# Mutating a minibinder against a bacterial VCBS repeat-containing protein

Target sequence: MVRKALLTIAAAVLALSLTGPTPDAQYPAPAPDFQLRTFFSVRSARPDDTVPDVWREQFEKDDGSPLKSVPVDLDGDGKDEKFVLCGVPAASGAYQWLVYDPARNIARGIVAGAIIFVGRETDGGLPRLETYWKQGGDMSIVYRYAYAKGRYARNGTRALTLWEASEYFRAKPPLDLERELAEIR

Starting binder, 69 residues: MTKSERIAAELRELVRSYIRSGRSDRPAFIRKAQFYLEQAKDLPPEKQAELLQEFFDAFFDAVVERLRQ

The target was a bacterial VCBS repeat-containing protein. The binder's third helix lay across a site formed by the target helix bearing Val54, Trp55, Gln58 and Phe59 and by strands bearing Ile110, Tyr145 and Arg151. Its second helix rested against the target's N-terminal segment.

All structures and binding effects here were predicted from modelled interfaces, and none was measured. Each step mutated the running best, initially the starting binder, and was compared with it. Mutations always refer to the binder.

## Step 1: Val63Arg

Val63Arg made computed binding go down sharply. Val63, in the third helix, had sat against target Trp55 and Gln58, whereas the arginine variant could not be placed reliably. A long, charged side chain probably fitted poorly where a small hydrophobic one had covered an aromatic ring. The mutation was dropped.

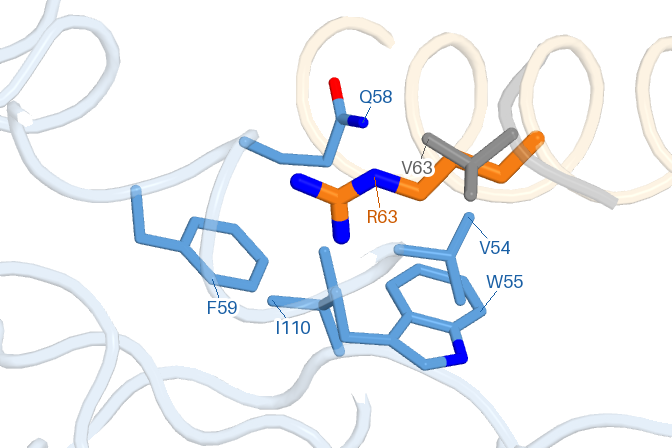
Val63Arg laid onto the earlier pose near target Trp55 and Gln58, with the old side chain gray, the new one orange and target residues blue. Dashes in these pictures mark polar contacts in a single prediction; the description keeps to bonds found in a majority of the models.

## Step 2: Arg23Tyr

With Arg23Tyr, the design ranked about the same. In the loop before the second helix, Arg23 had leaned on target Gln58. Tyrosine hydrogen-bonded to that residue and reached target Ala5, but binder Asp57 lost a backbone hydrogen bond with target Arg151. Gains and losses may have cancelled, and Arg23 stayed.

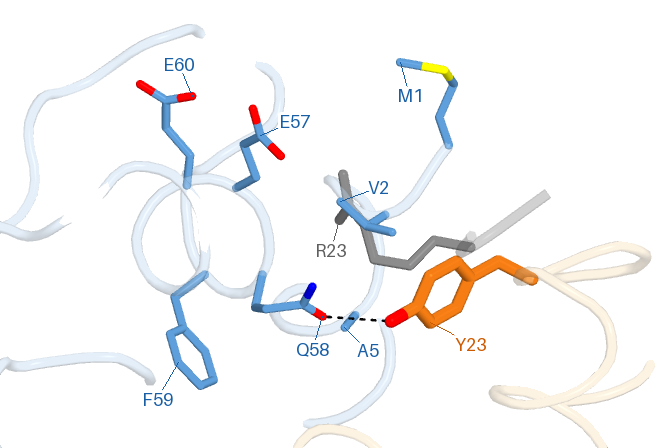
Arg23Tyr with target Ala5, Glu57 and Gln58.

## Step 3: Ile19Gln and Phe60Val

Together, Ile19Gln and Phe60Val ranked far lower, leaving no trustworthy pose. Ile19, in the first helix, had made no steady target contact. Phe60, in the third, had nestled among target Trp55, Leu98, Ala107 through Ile110, and Arg151. Valine probably left much of that pocket empty, although glutamine could also have disturbed the binder's fold. Neither was kept.

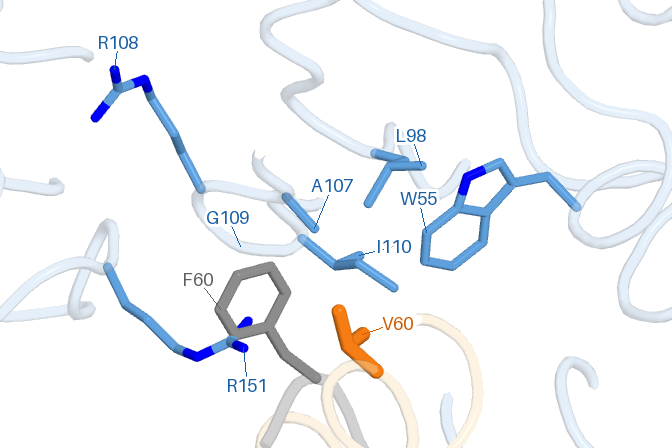
Phe60Val with target Trp55, Leu98, Ile110 and Arg151.

## Step 4: Tyr18Leu

Tyr18Leu was expected to reduce affinity. The first-helix tyrosine had lacked a steady partner, and leucine found one in target Leu7. However, the binder shifted, and its Phe60 lost touch with target Arg108 while its Pro45 reached target Met139. The new hydrophobic contacts apparently did not compensate for the rearrangement, so Tyr18 remained.

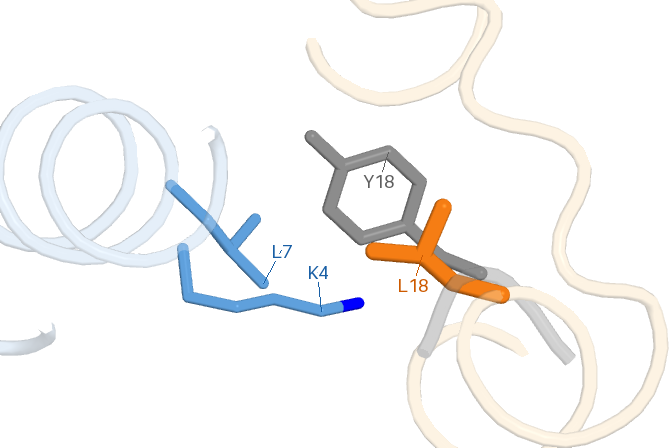
Tyr18Leu with target Lys4 and Leu7, the old binder laid onto the new pose.

## Step 5: Ile30Leu and Lys41Gln

Computed binding held roughly level with Ile30Leu and Lys41Gln, both in the second helix. As the pose moved, position 30 went from resting on target Thr8 to grazing Met1, and position 41 exchanged target Ala15 for Ala12. These contacts with the N-terminal segment seemed fairly interchangeable. The running best was unchanged.

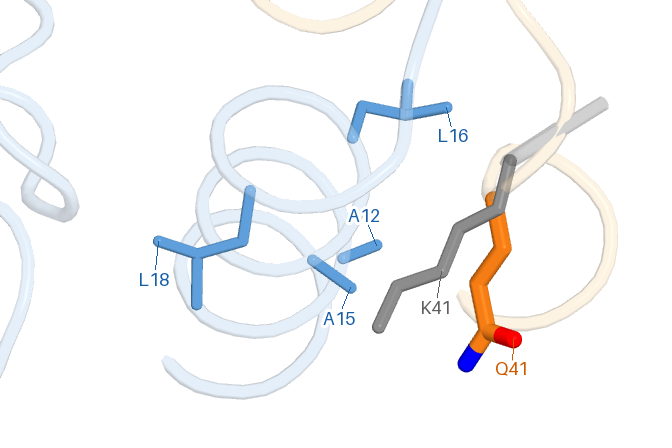
Lys41Gln with target Ala12, Ala15 and Leu16.

## Step 6: Gln34Glu and Pro45Thr

Gln34Glu with Pro45Thr left the ranking essentially where it was. Gln34, in the second helix, had only brushed target Ala11, and glutamate found no lasting partner. At the start of the third helix, threonine met target Ala159 where proline had met Pro21. One modest contact replaced another, and the pair was set aside.

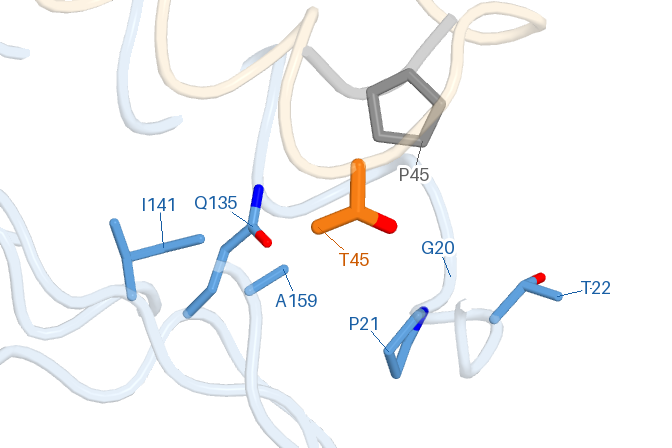
Pro45Thr with target Pro21, Gln135 and Ala159.

## Step 7: Ala49Met and Phe60His

The combination of Ala49Met and Phe60His ranked far worse, and its placement was uncertain. Ala49, in the third helix, had lain against target Tyr143, where methionine would need more room. Histidine kept a ring at position 60, but a smaller, more polar one that was probably ill suited to target Trp55, Leu98 and Ile110. Either could have contributed, and both were discarded.

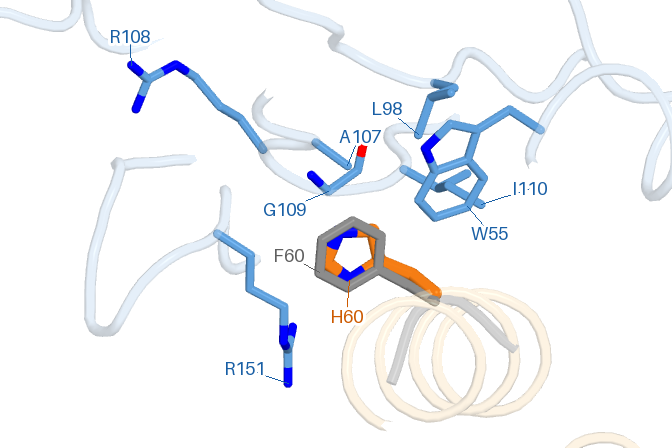
Phe60His with target Trp55, Leu98, Ile110 and Arg151.

## Step 8: Glu50Pro and Leu52Tyr

Predicted binding went down with Glu50Pro and Leu52Tyr, and no dependable pose emerged. Glu50 had contacted target Arg154, and Leu52 had fitted against target Val13 and Trp133. Proline lacks the backbone NH needed for helical hydrogen bonding and may have distorted the third helix, while tyrosine may have crowded its neighbours. The pair was not retained.

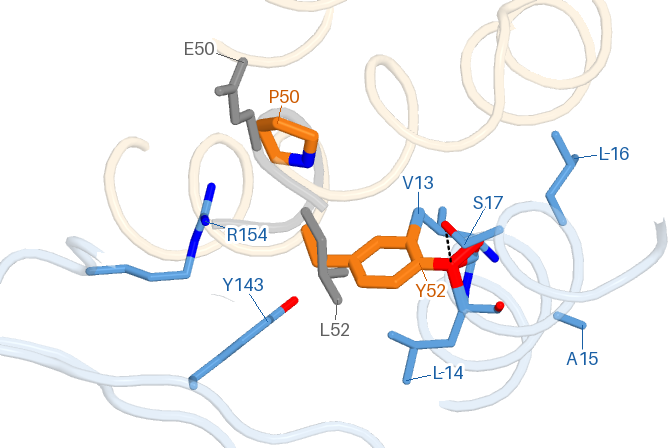
Leu52Tyr and Glu50Pro with target Val13, Tyr143 and Arg154.

## Step 9: Arg23Lys and Ala49Met

Pairing Arg23Lys with Ala49Met lowered the ranking. Lysine only skimmed target Glu57 and Gln58, and methionine lay against target Trp133 instead of Tyr143. The pose shifted, with binder Phe56 trading target Ala112 for Phe59. Extra bulk at position 49 may have displaced the helix, though neither mutation was tested alone. Both were left behind.

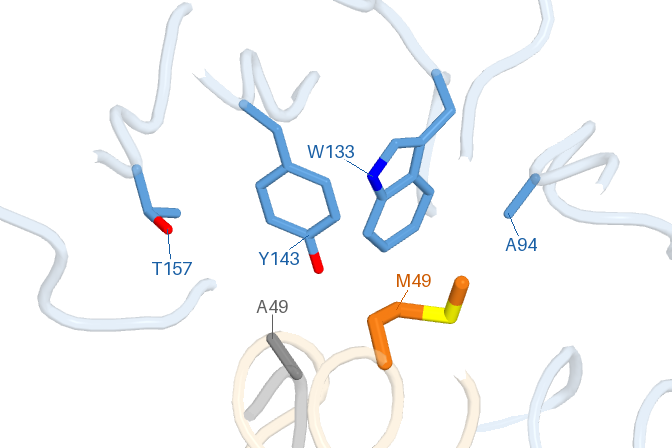
Ala49Met with target Trp133 and Tyr143.

## Step 10: Phe59His

Phe59His ranked far higher. In the third helix, the binder's phenylalanine had lain against target Gln58 and Phe59. Histidine preserved the contact with the target's ring and added a hydrogen bond to Gln58, suggesting that a polar ring suited this partly polar spot.

Farther along the helix, binder Pro45 gained a backbone hydrogen bond with target Gln135 and a contact with Met139, and binder Ala49 reached target Trp133. Binder Asp57 lost its backbone hydrogen bond with target Arg151. This variant became the running best.

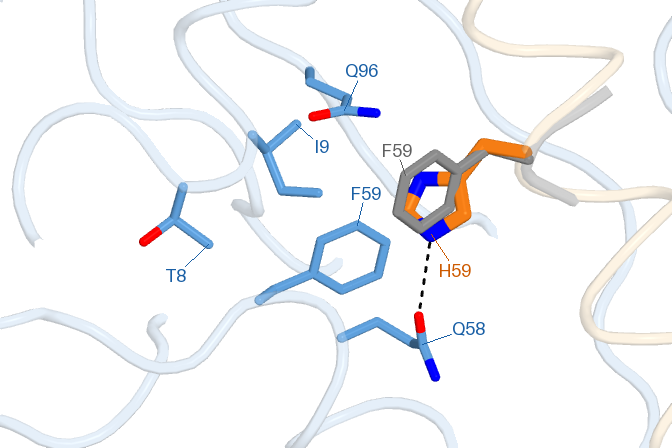
Phe59His with target Gln58 and Phe59.

## Step 11: Ser24Lys and Leu52Ile

Ser24Lys plus Leu52Ile was expected to reduce affinity. Loop position 24 had no steady target contact with either side chain. Isoleucine at 52 still touched target Trp133 but exchanged Val13 for Leu14. Hydrogen bonds from binder Pro45 to target Gln135 and from binder Glu50 to target Thr157 disappeared, hinting at a less well seated helix. Neither mutation was adopted.

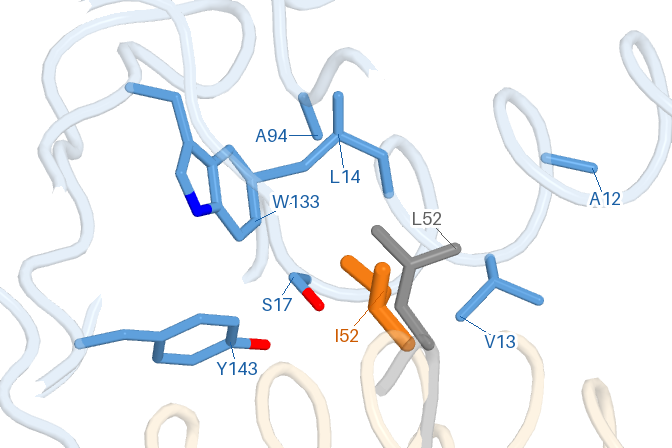
Leu52Ile with target Val13, Leu14 and Trp133.

## Step 12: Pro27Trp and Gln48Lys

The design carrying Pro27Trp and Gln48Lys ranked worse. Like the proline it replaced in the second helix, tryptophan made no stable target contact. In the third helix, lysine hydrogen-bonded to target Thr19 where glutamine had rested on Leu16, but binder Glu50 lost its bond to target Thr157. That exchange did not clearly explain the decline. The running best stood.

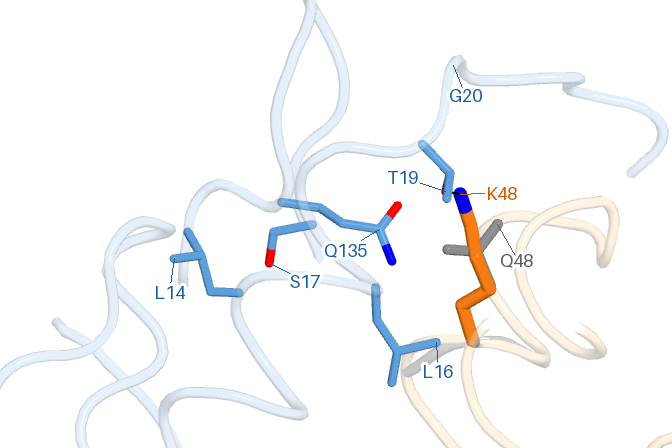
Gln48Lys with target Leu16 and Thr19.

## Step 13: Arg26Ile

Computed binding fell steeply with Arg26Ile. From the second helix, arginine had hydrogen-bonded to target Thr8 and the backbone of Lys4. Isoleucine, short and nonpolar, could do neither and merely grazed target Val2 and Arg3. The contacts that binder Pro45 and Ala49 had gained in step 10 also vanished. Arg26 probably helped hold the pose, and it was retained.

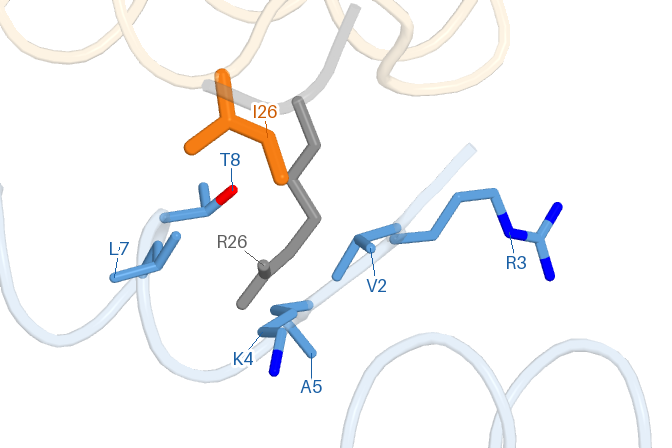
Arg26Ile with target Val2, Arg3, Lys4 and Thr8.

## Step 14: Leu52Ile and Leu67Ile

Leu52Ile and Leu67Ile together ranked lower. Position 52 left target Val13 and Trp133 for Ala94, while position 67, near the end of the third helix, kept target Val54 and added Trp55. As in step 11, the hydrogen bonds to target Gln135 and Thr157 were lost, which cast suspicion on the shared Leu52Ile. Both leucines stayed.

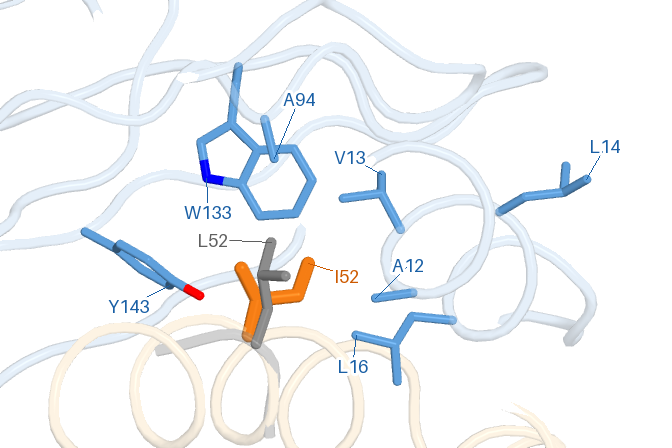
Leu52Ile with target Val13, Ala94 and Trp133.

## Step 15: Leu43Phe and Gln48Ala

Leu43Phe with Gln48Ala was predicted to reduce affinity greatly. In the loop before the third helix, phenylalanine made glancing contact with target Gly20 and Pro21, where leucine had had no steady partner. Alanine met target Ser17, whereas glutamine had met Leu16. The binder shifted and its second helix gained contacts with target Ala5 and Ile9. These changes did not account for so large a drop, and the pair was rejected.

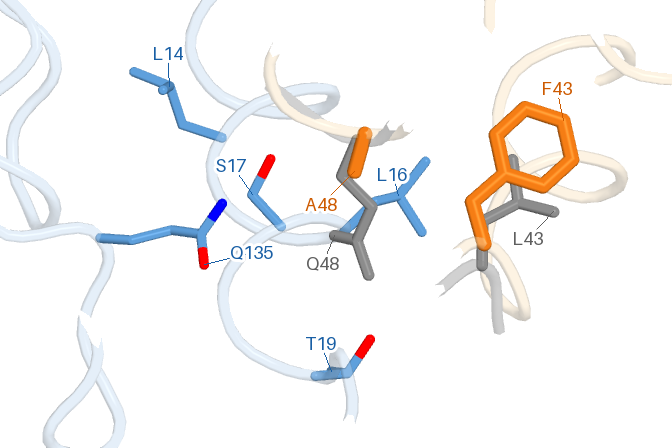
Gln48Ala and Leu43Phe with target Leu16, Ser17 and Thr19.

## Step 16: Ile30Arg and Gln34Asn

Computed binding went up with Ile30Arg and Gln34Asn. Neither second-helix position had a steady target contact in the running best. In a shifted pose, Arg30 formed a salt bridge with target Asp62 and a hydrogen bond to the backbone of Glu60. Asn34 hydrogen-bonded to the backbone of target Ala90 and Ala91, and binder Arg26 gained a salt bridge with target Glu60.

Pairing arginines with this acidic loop plausibly outweighed the loss of binder Glu50's salt bridge with target Arg154 and hydrogen bond to Thr157. The two mutations could not be credited separately, and both entered the running best.

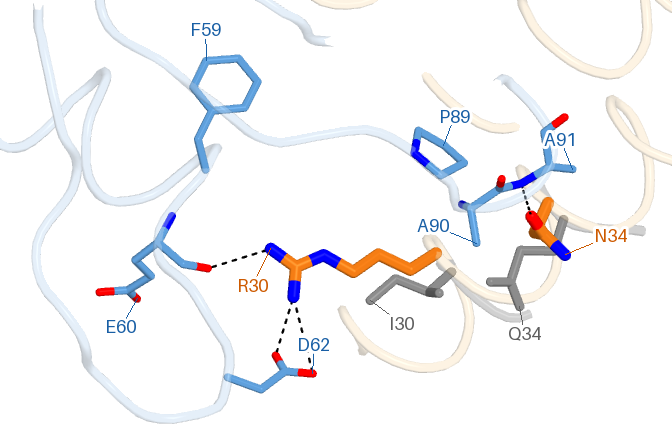
Ile30Arg and Gln34Asn with target Glu60, Asp62, Ala90 and Ala91, the old binder laid onto the new pose.

## Step 17: Leu52Ile

On its own, Leu52Ile ranked worse. Both side chains touched target Ser92, but binder Arg30 lost its hydrogen bond to target Glu60 and binder Lys41 lost contact with target Ala91. Binder Phe56 did gain target Val111. Isoleucine branches close to the backbone and suits helices less well than leucine, which may explain why every variant containing this mutation ranked lower. Leu52 was kept.

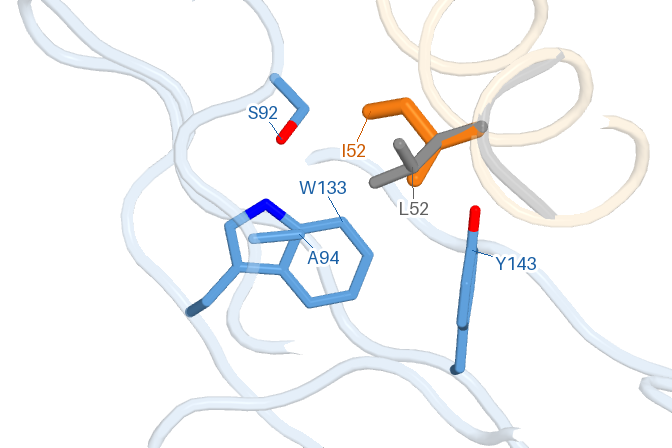
Leu52Ile with target Ser92, Ala94 and Trp133.

## The final design

The best design overall came from step 16 and carried Ile30Arg, Gln34Asn and Phe59His. It ranked far better than the start, with a confidently predicted interface.

Final sequence: MTKSERIAAELRELVRSYIRSGRSDRPAFRRKANFYLEQAKDLPPEKQAELLQEFFDAHFDAVVERLRQ

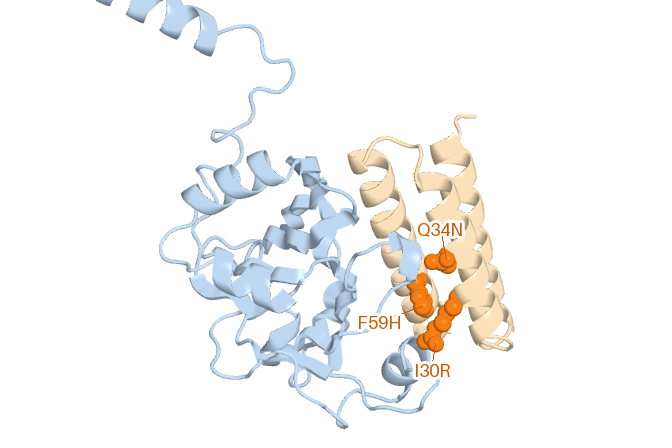
The final complex, with the target pale blue, the binder pale orange and the side chains that differ from the start as orange spheres.

## What this target wants from a binder

The predictions favored a hydrophobic face on the third helix. Binder Phe60 filled the pocket around target Trp55, Leu98 and Ile110, with Phe56 beside Ile110 and Ala112. Binder Val63 and Val64 covered target Trp55, and Leu67 met Val54. Leucine was preferred to isoleucine at 52 and, less certainly, a small residue at 49.

Around that face, the models favored polar groups with matching partners, most clearly binder His59 bonding to target Gln58. Binder Arg23, Arg26 and Arg30 paired with target Glu57, Glu60 and Asp62, respectively, and binder Asn34 bonded to the target backbone at Ala90 and Ala91. Binder Gln53 bonded to target Tyr145 and the Ile110 backbone, while binder Asp57 and Asp61 paired with target Arg151, although these three were never mutated.

The predictions argued against arginine at binder position 63, isoleucine at 26 or 52, and leucine at 18. Smaller or more polar residues at 60, methionine at 49 and proline at 50 also looked unfavorable, but were tested only alongside other mutations. New contacts with the target's N-terminal segment did not by themselves bring a better ranking.